Researcher: The target is a thioredoxin family protein from an unclassified Nitrosopumilus.

Target sequence: MKIQLITSEGCVGCEKIEKMLDEFRIDYELVDVAKNPRILEKFPVFMAPALIKNDEIVFTGVPKREEFLKKLGIDSNLK

Starting nanobody, numbered sequentially: EVQLVESGGGLVQPGGSLRLSCAASDYGGFGFDGGWYRQAPGKGREFVAAITLFFPMYYADSVKGRFTISRDNSKNTVYLQMNSLRAEDTAVYYCAAESSHSTFEWYWGQGTQVTVSS

Predicted complex (target, then binder):
Amino acid sequence: MKIQLITSEGCVGCEKIEKMLDEFRIDYELVDVAKNPRILEKFPVFMAPALIKNDEIVFTGVPKREEFLKKLGIDSNLK
Amino acid sequence: EVQLVESGGGLVQPGGSLRLSCAASDYGGFGFDGGWYRQAPGKGREFVAAITLFFPMYYADSVKGRFTISRDNSKNTVYLQMNSLRAEDTAVYYCAAESSHSTFEWYWGQGTQVTVSS
Repeated sequence: MKIQLITSEGCVGCEKIEKMLDEFRIDYELVDVAKNPRILEKFPVFMAPALIKNDEIVFTGVPKREEFLKKLGIDSNLK
Repeated sequence: EVQLVESGGGLVQPGGSLRLSCAASDYGGFGFDGGWYRQAPGKGREFVAAITLFFPMYYADSVKGRFTISRDNSKNTVYLQMNSLRAEDTAVYYCAAESSHSTFEWYWGQGTQVTVSS
């Protein structure tokens, strides 16, 4: 499973996504669009945050926890 | 719902210029973040240019120095100034935007035809 989190400088929403990824122990790569603008050639990601799973955009912005898990296809074993 | 309306396409001779506009309705955000993509007959979609609030304008190598992207946030409009047009620039040009105002949806215009021919 390949996870890329699209970020920009000062992105508060990105920090929220990072915390959720860390909470579920998901490995991910940070892609700062200003430093890696070629990402736009593959994905029309004009806003941060955006999450790409296996080369497919699965959400933008900051979803609620339940929607985050659903969009990532992670075990939603409800506690 | 955001609606994108492209305009400014047409028929132009090689070396000519066109200015494309992409107006966004109901874009309840902080400035217009988006870009232009194009598709020639029989080819896949190709990135042209992007402009956002968070990083510098970015251009495909094939248009760099000839095309300029800009925006007017008071009108929620993005422009693509195309100079020194060539036959290989012939394509349908699509405006794309992402709305932070509604459920994180991707919006594309219907496209505007640019034809560069003698």

Modeller: Every structure and outcome here is computed, with effects judged at the predicted interface rather than measured.

Researcher: Is binding preserved, improved or reduced following G35F/F55I/S100N?

Modeller: Predicted to be reduced. The binder's Phe55, in CDR2, originally rests against target Val33, Ala34 and Leu40, while Gly35 and Ser100 only graze the target. The variant cannot be placed reliably, so its contacts offer no explanation.

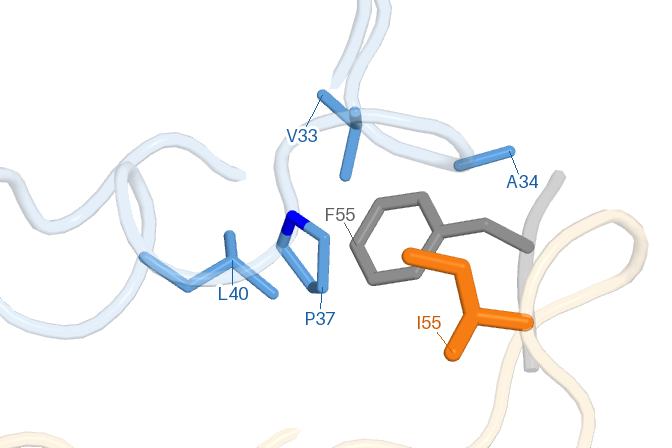
F55I near target Val33, Ala34, Pro37 and Leu40, with the old side chain gray, the new one orange and target residues blue. Each close-up shows one of several predicted models, with close polar atoms joined by dashes; a bond that most other predictions lack is treated as absent in the text.

Researcher: Is G34V/A97L/W106L a weaker or stronger partner?

Modeller: Weaker, the prediction suggests, again with an uncertain placement. Trp106 in CDR3 covers target Pro44, Val45, Ile57 and Thr60, and the other two positions skim target Phe46. Lost coverage or crowding could be responsible. The starting nanobody remains the working design.

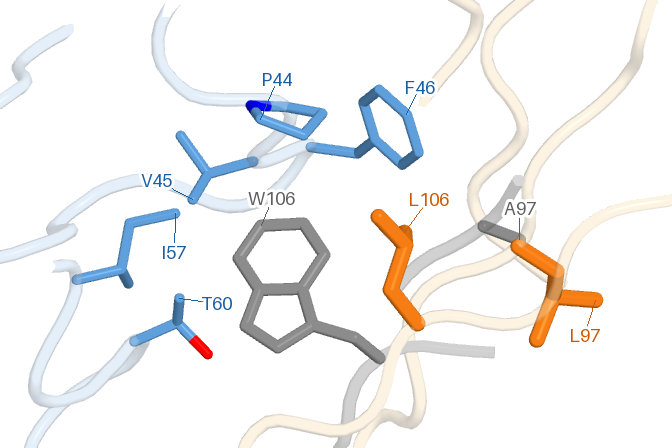
W106L and A97L with target Pro44, Val45, Phe46, Ile57 and Thr60.

Researcher: Is D33S/A96F enhancing, neutral or detrimental?

Modeller: Detrimental to predicted affinity. The binder's Asp33 brushes target Phe46 and Met47, and its Ala96 already lies against Phe46. A phenyl ring may not fit there, though no dependable pose emerges to show it.

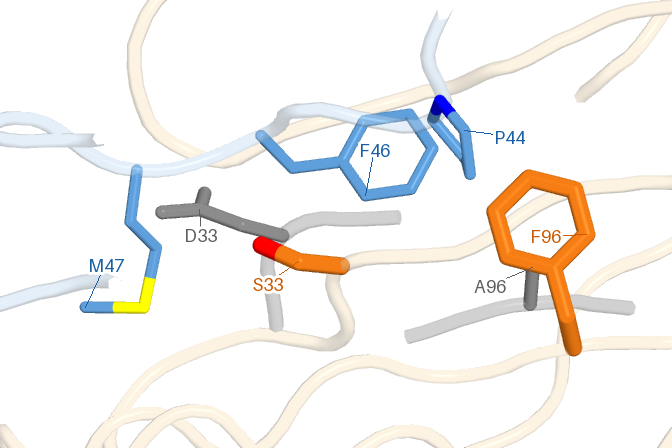
A96F and D33S with target Pro44, Phe46 and Met47.

Researcher: Should I expect F54W/S100A/F104E to leave binding intact, or change it?

Modeller: Expect it roughly intact. Trp54 loses the contact Phe54 makes with target Ser8, and Ala100 holds no steady contact. Glu104 trades contact with target Thr60 for a salt bridge to Lys71, but approaches the like-charged Glu67, so the effects may cancel. The working design stays.

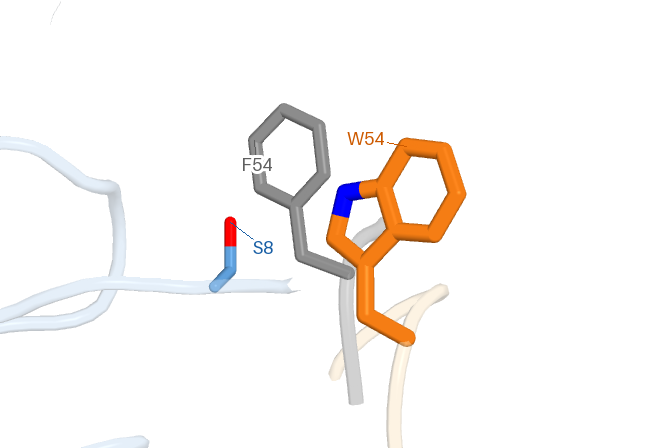
F54W beside target Ser8.

Researcher: Is T52F/L53R/W106K an improvement or a regression?

Modeller: A large predicted improvement, and the new working design. In CDR2, Thr52 meets only target Phe46, whereas Phe52 reaches Ser8, Val33, Leu40, Val45, Phe46 and Met47. Arg53 adds contact with target Met47, while Lys106 retains only Pro44. The pose shifts, and binder Phe55 leaves target Val33 and Ala34. A ring filling this mostly hydrophobic patch plausibly explains the gain, but no replacement is isolated.

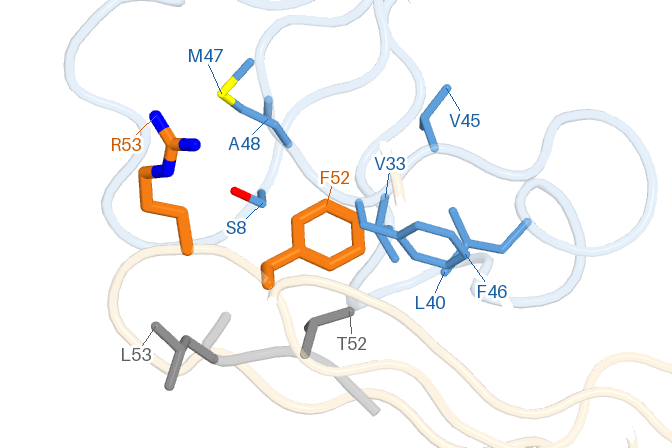
T52F and L53R with target Ser8, Val33, Leu40, Val45, Phe46, Met47 and Ala48.

Researcher: Which direction does affinity move with F32N/G34A/F104I?

Modeller: Sharply downward, as modelled. Asn32 and Ala34 in CDR1 only graze the target, and Ile104 loses Phe104's hold on target Ile57 and Thr60. The pose shifts, taking binder Phe52 away from target Ser8 and Leu40, which may account for the drop.

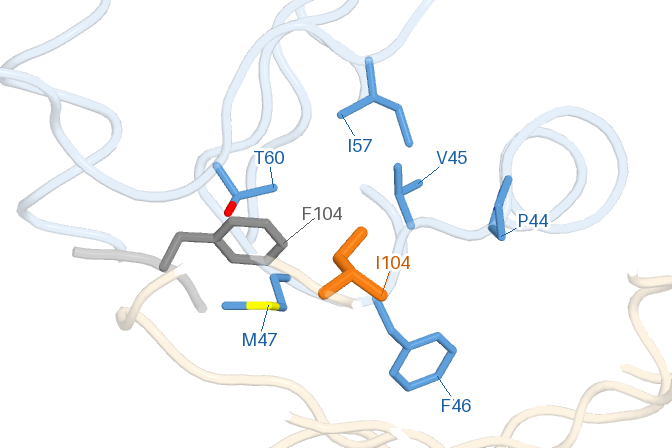
F104I, with the old binder laid onto the new pose, near target Pro44, Val45, Phe46, Met47, Ile57 and Thr60.

Researcher: Does G34N/G35Y preserve, improve or reduce binding?

Modeller: It greatly reduces predicted binding, leaving no trustworthy pose. Both CDR1 glycines lie at the edge of target Phe46. Each aromatic tried at binder position 35 accompanies a loss, hinting at little room, although neither comes alone.

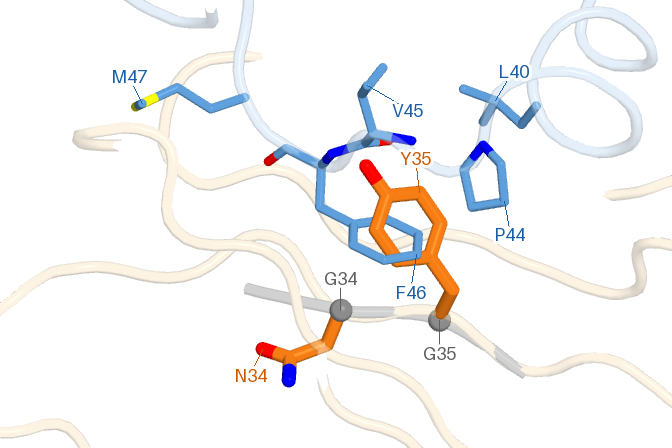
G35Y and G34N, laid onto the earlier design's pose, with target Leu40, Pro44, Val45, Phe46 and Met47.

Researcher: Does G34M/A50P/Y59M make a weaker or stronger partner?

Modeller: Much weaker, by prediction, and its placement is unresolved. Binder Ala50 sits against target Phe46, while Gly34 and Tyr59 make only glancing contact. Proline removes a backbone hydrogen-bond donor and could distort the strand supporting CDR2.

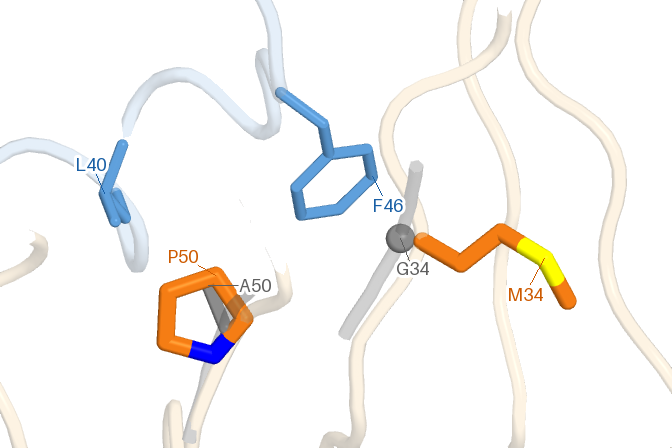
A50P and G34M, laid onto the earlier design's pose, with target Leu40 and Phe46.

Researcher: How would you classify F52V/F104N: enhancing, neutral or detrimental?

Modeller: Strongly detrimental in the model, with no reliable pose. Valine probably cannot span the patch that binder Phe52 covers, and polar asparagine replaces a ring lying against target Ile57 and Thr60. Either change could contribute.

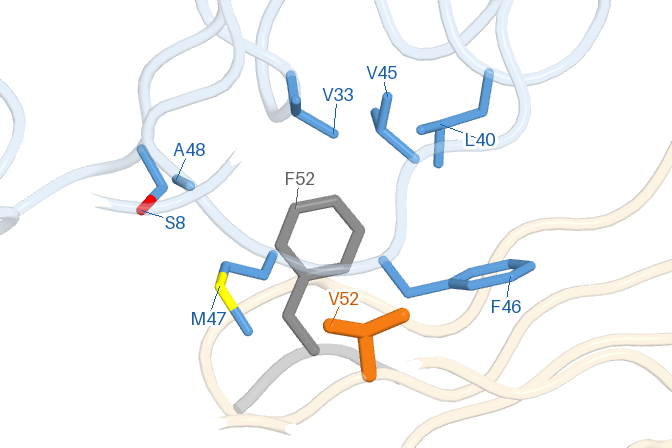
F52V with target Ser8, Val33, Leu40, Val45, Phe46, Met47 and Ala48.

Researcher: Will G34V/P56S/F104I leave binding intact, or change it?

Modeller: Predicted binding stays about the same. Val34 skims target Phe46 as glycine does, and Ser56 loses a faint contact with target Glu9. Ile104 now lies along target Ile57, Val58 and Phe59, but binder Glu98 loses its hydrogen bond to target Thr60. Gains and losses seem to balance, and nothing is carried forward.

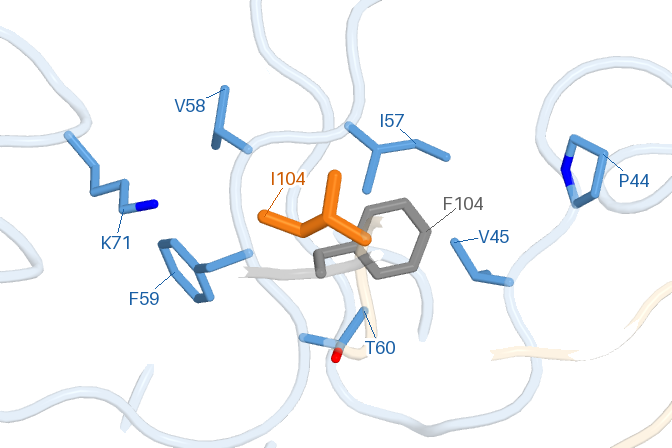
F104I with target Pro44, Val45, Ile57, Val58, Phe59, Thr60 and Lys71.

Researcher: Is A50G/S102G an improvement or a regression over the working design?

Modeller: A predicted regression. Without alanine's methyl group, binder position 50 hardly reaches target Phe46, suggesting that even this small contact helps. Gly102 also loses a light contact with target Glu67, and binder Glu46 comes near the like-charged target Glu41.

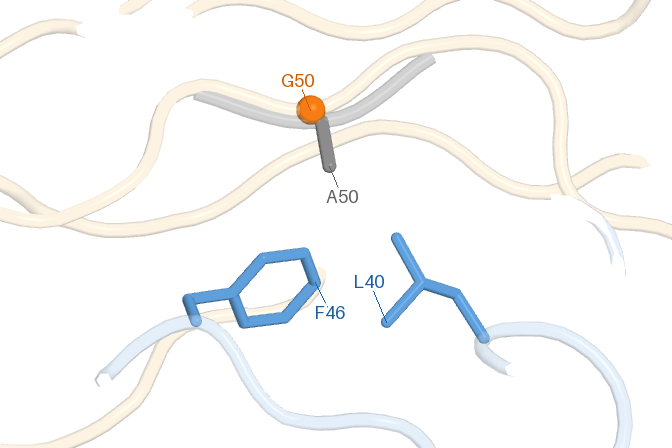
A50G with target Leu40 and Phe46.

Researcher: Which way does I51T/Y59I move affinity?

Modeller: Far downward in the prediction, with no settled pose. Binder Ile51 and Tyr59 merely brush target Phe46 and Pro37, respectively, so contacts don't explain it. They may instead support the shape of CDR2.

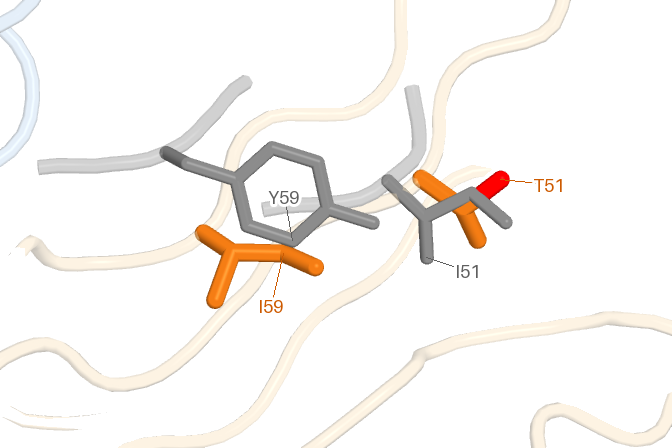
I51T and Y59I, with no target residue close enough to be drawn.

Researcher: Is binding preserved, improved or reduced with F54S/F104I?

Modeller: Predicted to be improved, and this becomes the working design. Binder position 54 has no steady contact before or after. Ile104 keeps target Ile57 and exchanges Thr60 for Val58, a hydrophobic surface suited to its branched side chain, while binder Lys106 gains target Val45. F104I also appears in a neutral step and a much poorer one, so its accompanying replacements evidently matter.

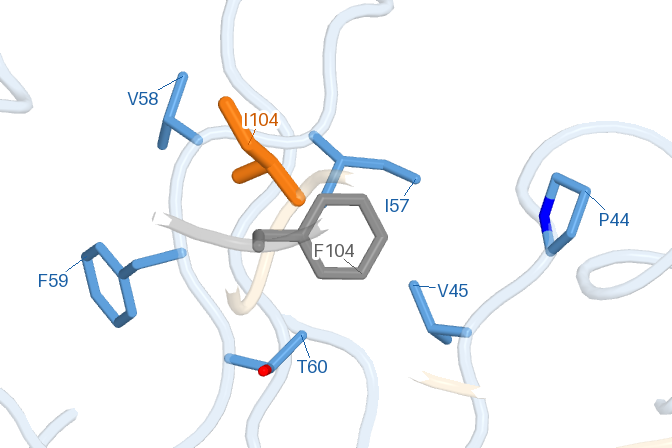
F104I with target Pro44, Val45, Ile57, Val58, Phe59 and Thr60.

Researcher: Is the Y58V/S100E variant a weaker or stronger partner?

Modeller: Weaker, it appears from the model. Tyr58 in CDR2 contacts target Ser8, Val33 and Ala34 and hydrogen-bonds to Glu9's backbone. Valine reaches just Val33 and Pro37, and binder Phe52 loses target Ser8 and Val45. Position 100 has no steady contact either way, so the missing ring is the likelier cause.

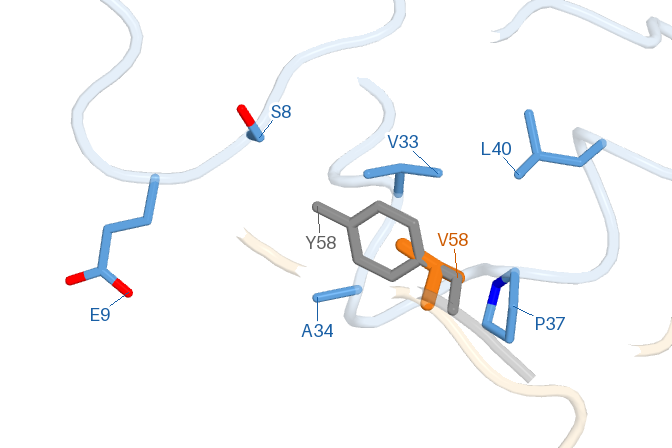
Y58V with target Ser8, Glu9, Val33, Ala34, Pro37 and Leu40.

Researcher: Is the effect of G34V/P56S/M57T enhancing, neutral or detrimental?

Modeller: Severely detrimental to computed affinity, and the pose is uncertain. The original residues make little or no target contact, so that explains little. G34V and P56S are tolerated in an earlier step, which casts suspicion on M57T, although the working design has since changed.

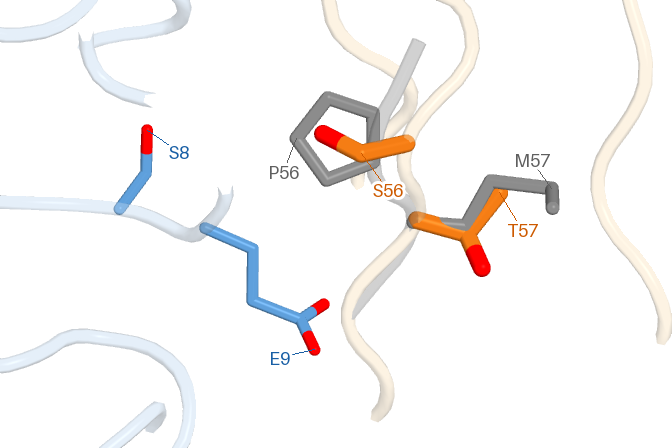
P56S and M57T, laid onto the earlier design's pose, with target Ser8 and Glu9.

Researcher: Should I expect D33G/P56I to leave binding intact, or change it?

Modeller: Expect a change for the better, and both replacements are kept. Binder Pro56 only brushes target Ser8 and Glu9, whereas Ile56 settles against Glu9. Gly33 skims target Phe46 much as aspartate does. Binder Tyr58 loses target Ser8 and its hydrogen bond to Glu9, so the contacts only partly explain the gain.

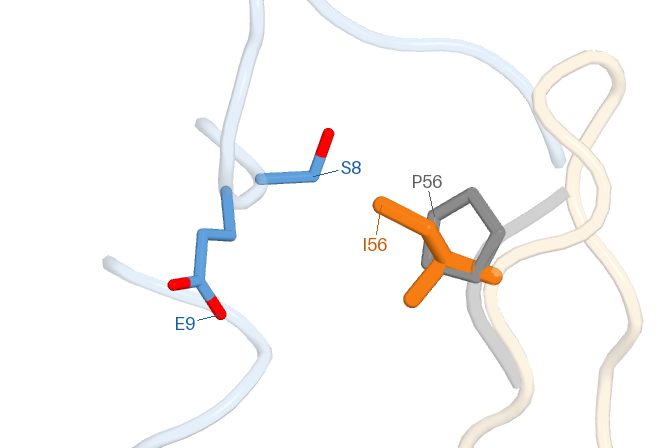
P56I with target Ser8 and Glu9.

Researcher: Which design is best overall?

Modeller: This last one, carrying D33G/T52F/L53R/F54S/P56I/F104I/W106K. It is predicted to bind far better than the start, with a confidently modelled interface.

Final sequence: EVQLVESGGGLVQPGGSLRLSCAASDYGGFGFGGGWYRQAPGKGREFVAAIFRSFIMYYADSVKGRFTISRDNSKNTVYLQMNSLRAEDTAVYYCAAESSHSTIEKYWGQGTQVTVSS

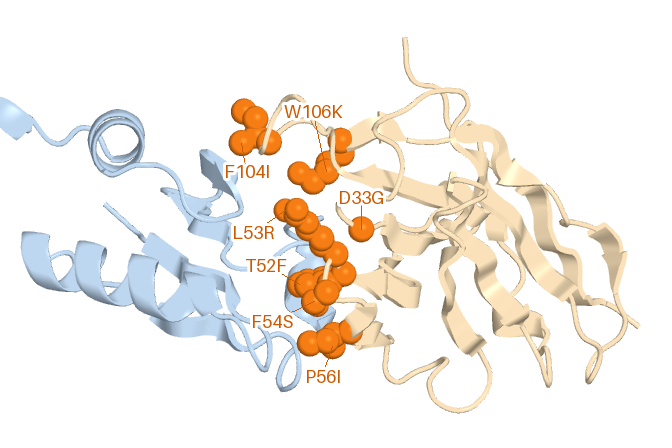
The whole final complex, with the target pale blue, the binder pale orange and side chains that differ from the start as orange spheres.

Researcher: What does this target want from a binder?

Modeller: The predictions favor hydrophobic coverage of its Phe46 loop and nearby Val33 and Leu40. On the binder, that means a large ring like Phe52, flanked by aromatic Tyr37, Phe47 and Tyr58, with small Ala50 and Ala96 against target Phe46. At the edges, binder Ile104 suits the target's Ile57 and Val58 strand, Ile56 meets its Glu9, and Trp108 meets its Pro44.

Hydrogen bonds complete the fit: binder Tyr37, Phe47, Arg53 and Lys106 pair with target Leu40, Glu41, Phe46 and Pro44, respectively, each involving backbone atoms, and binder Glu98 bonds to target Thr60.

The predictions disfavor shrinking binder positions 52 or 58, glycine or proline at 50, and bulky rings at 35 or 96, and they suggest caution at 51, 57 and 59. Since every step combines replacements, these single-position preferences remain inferences.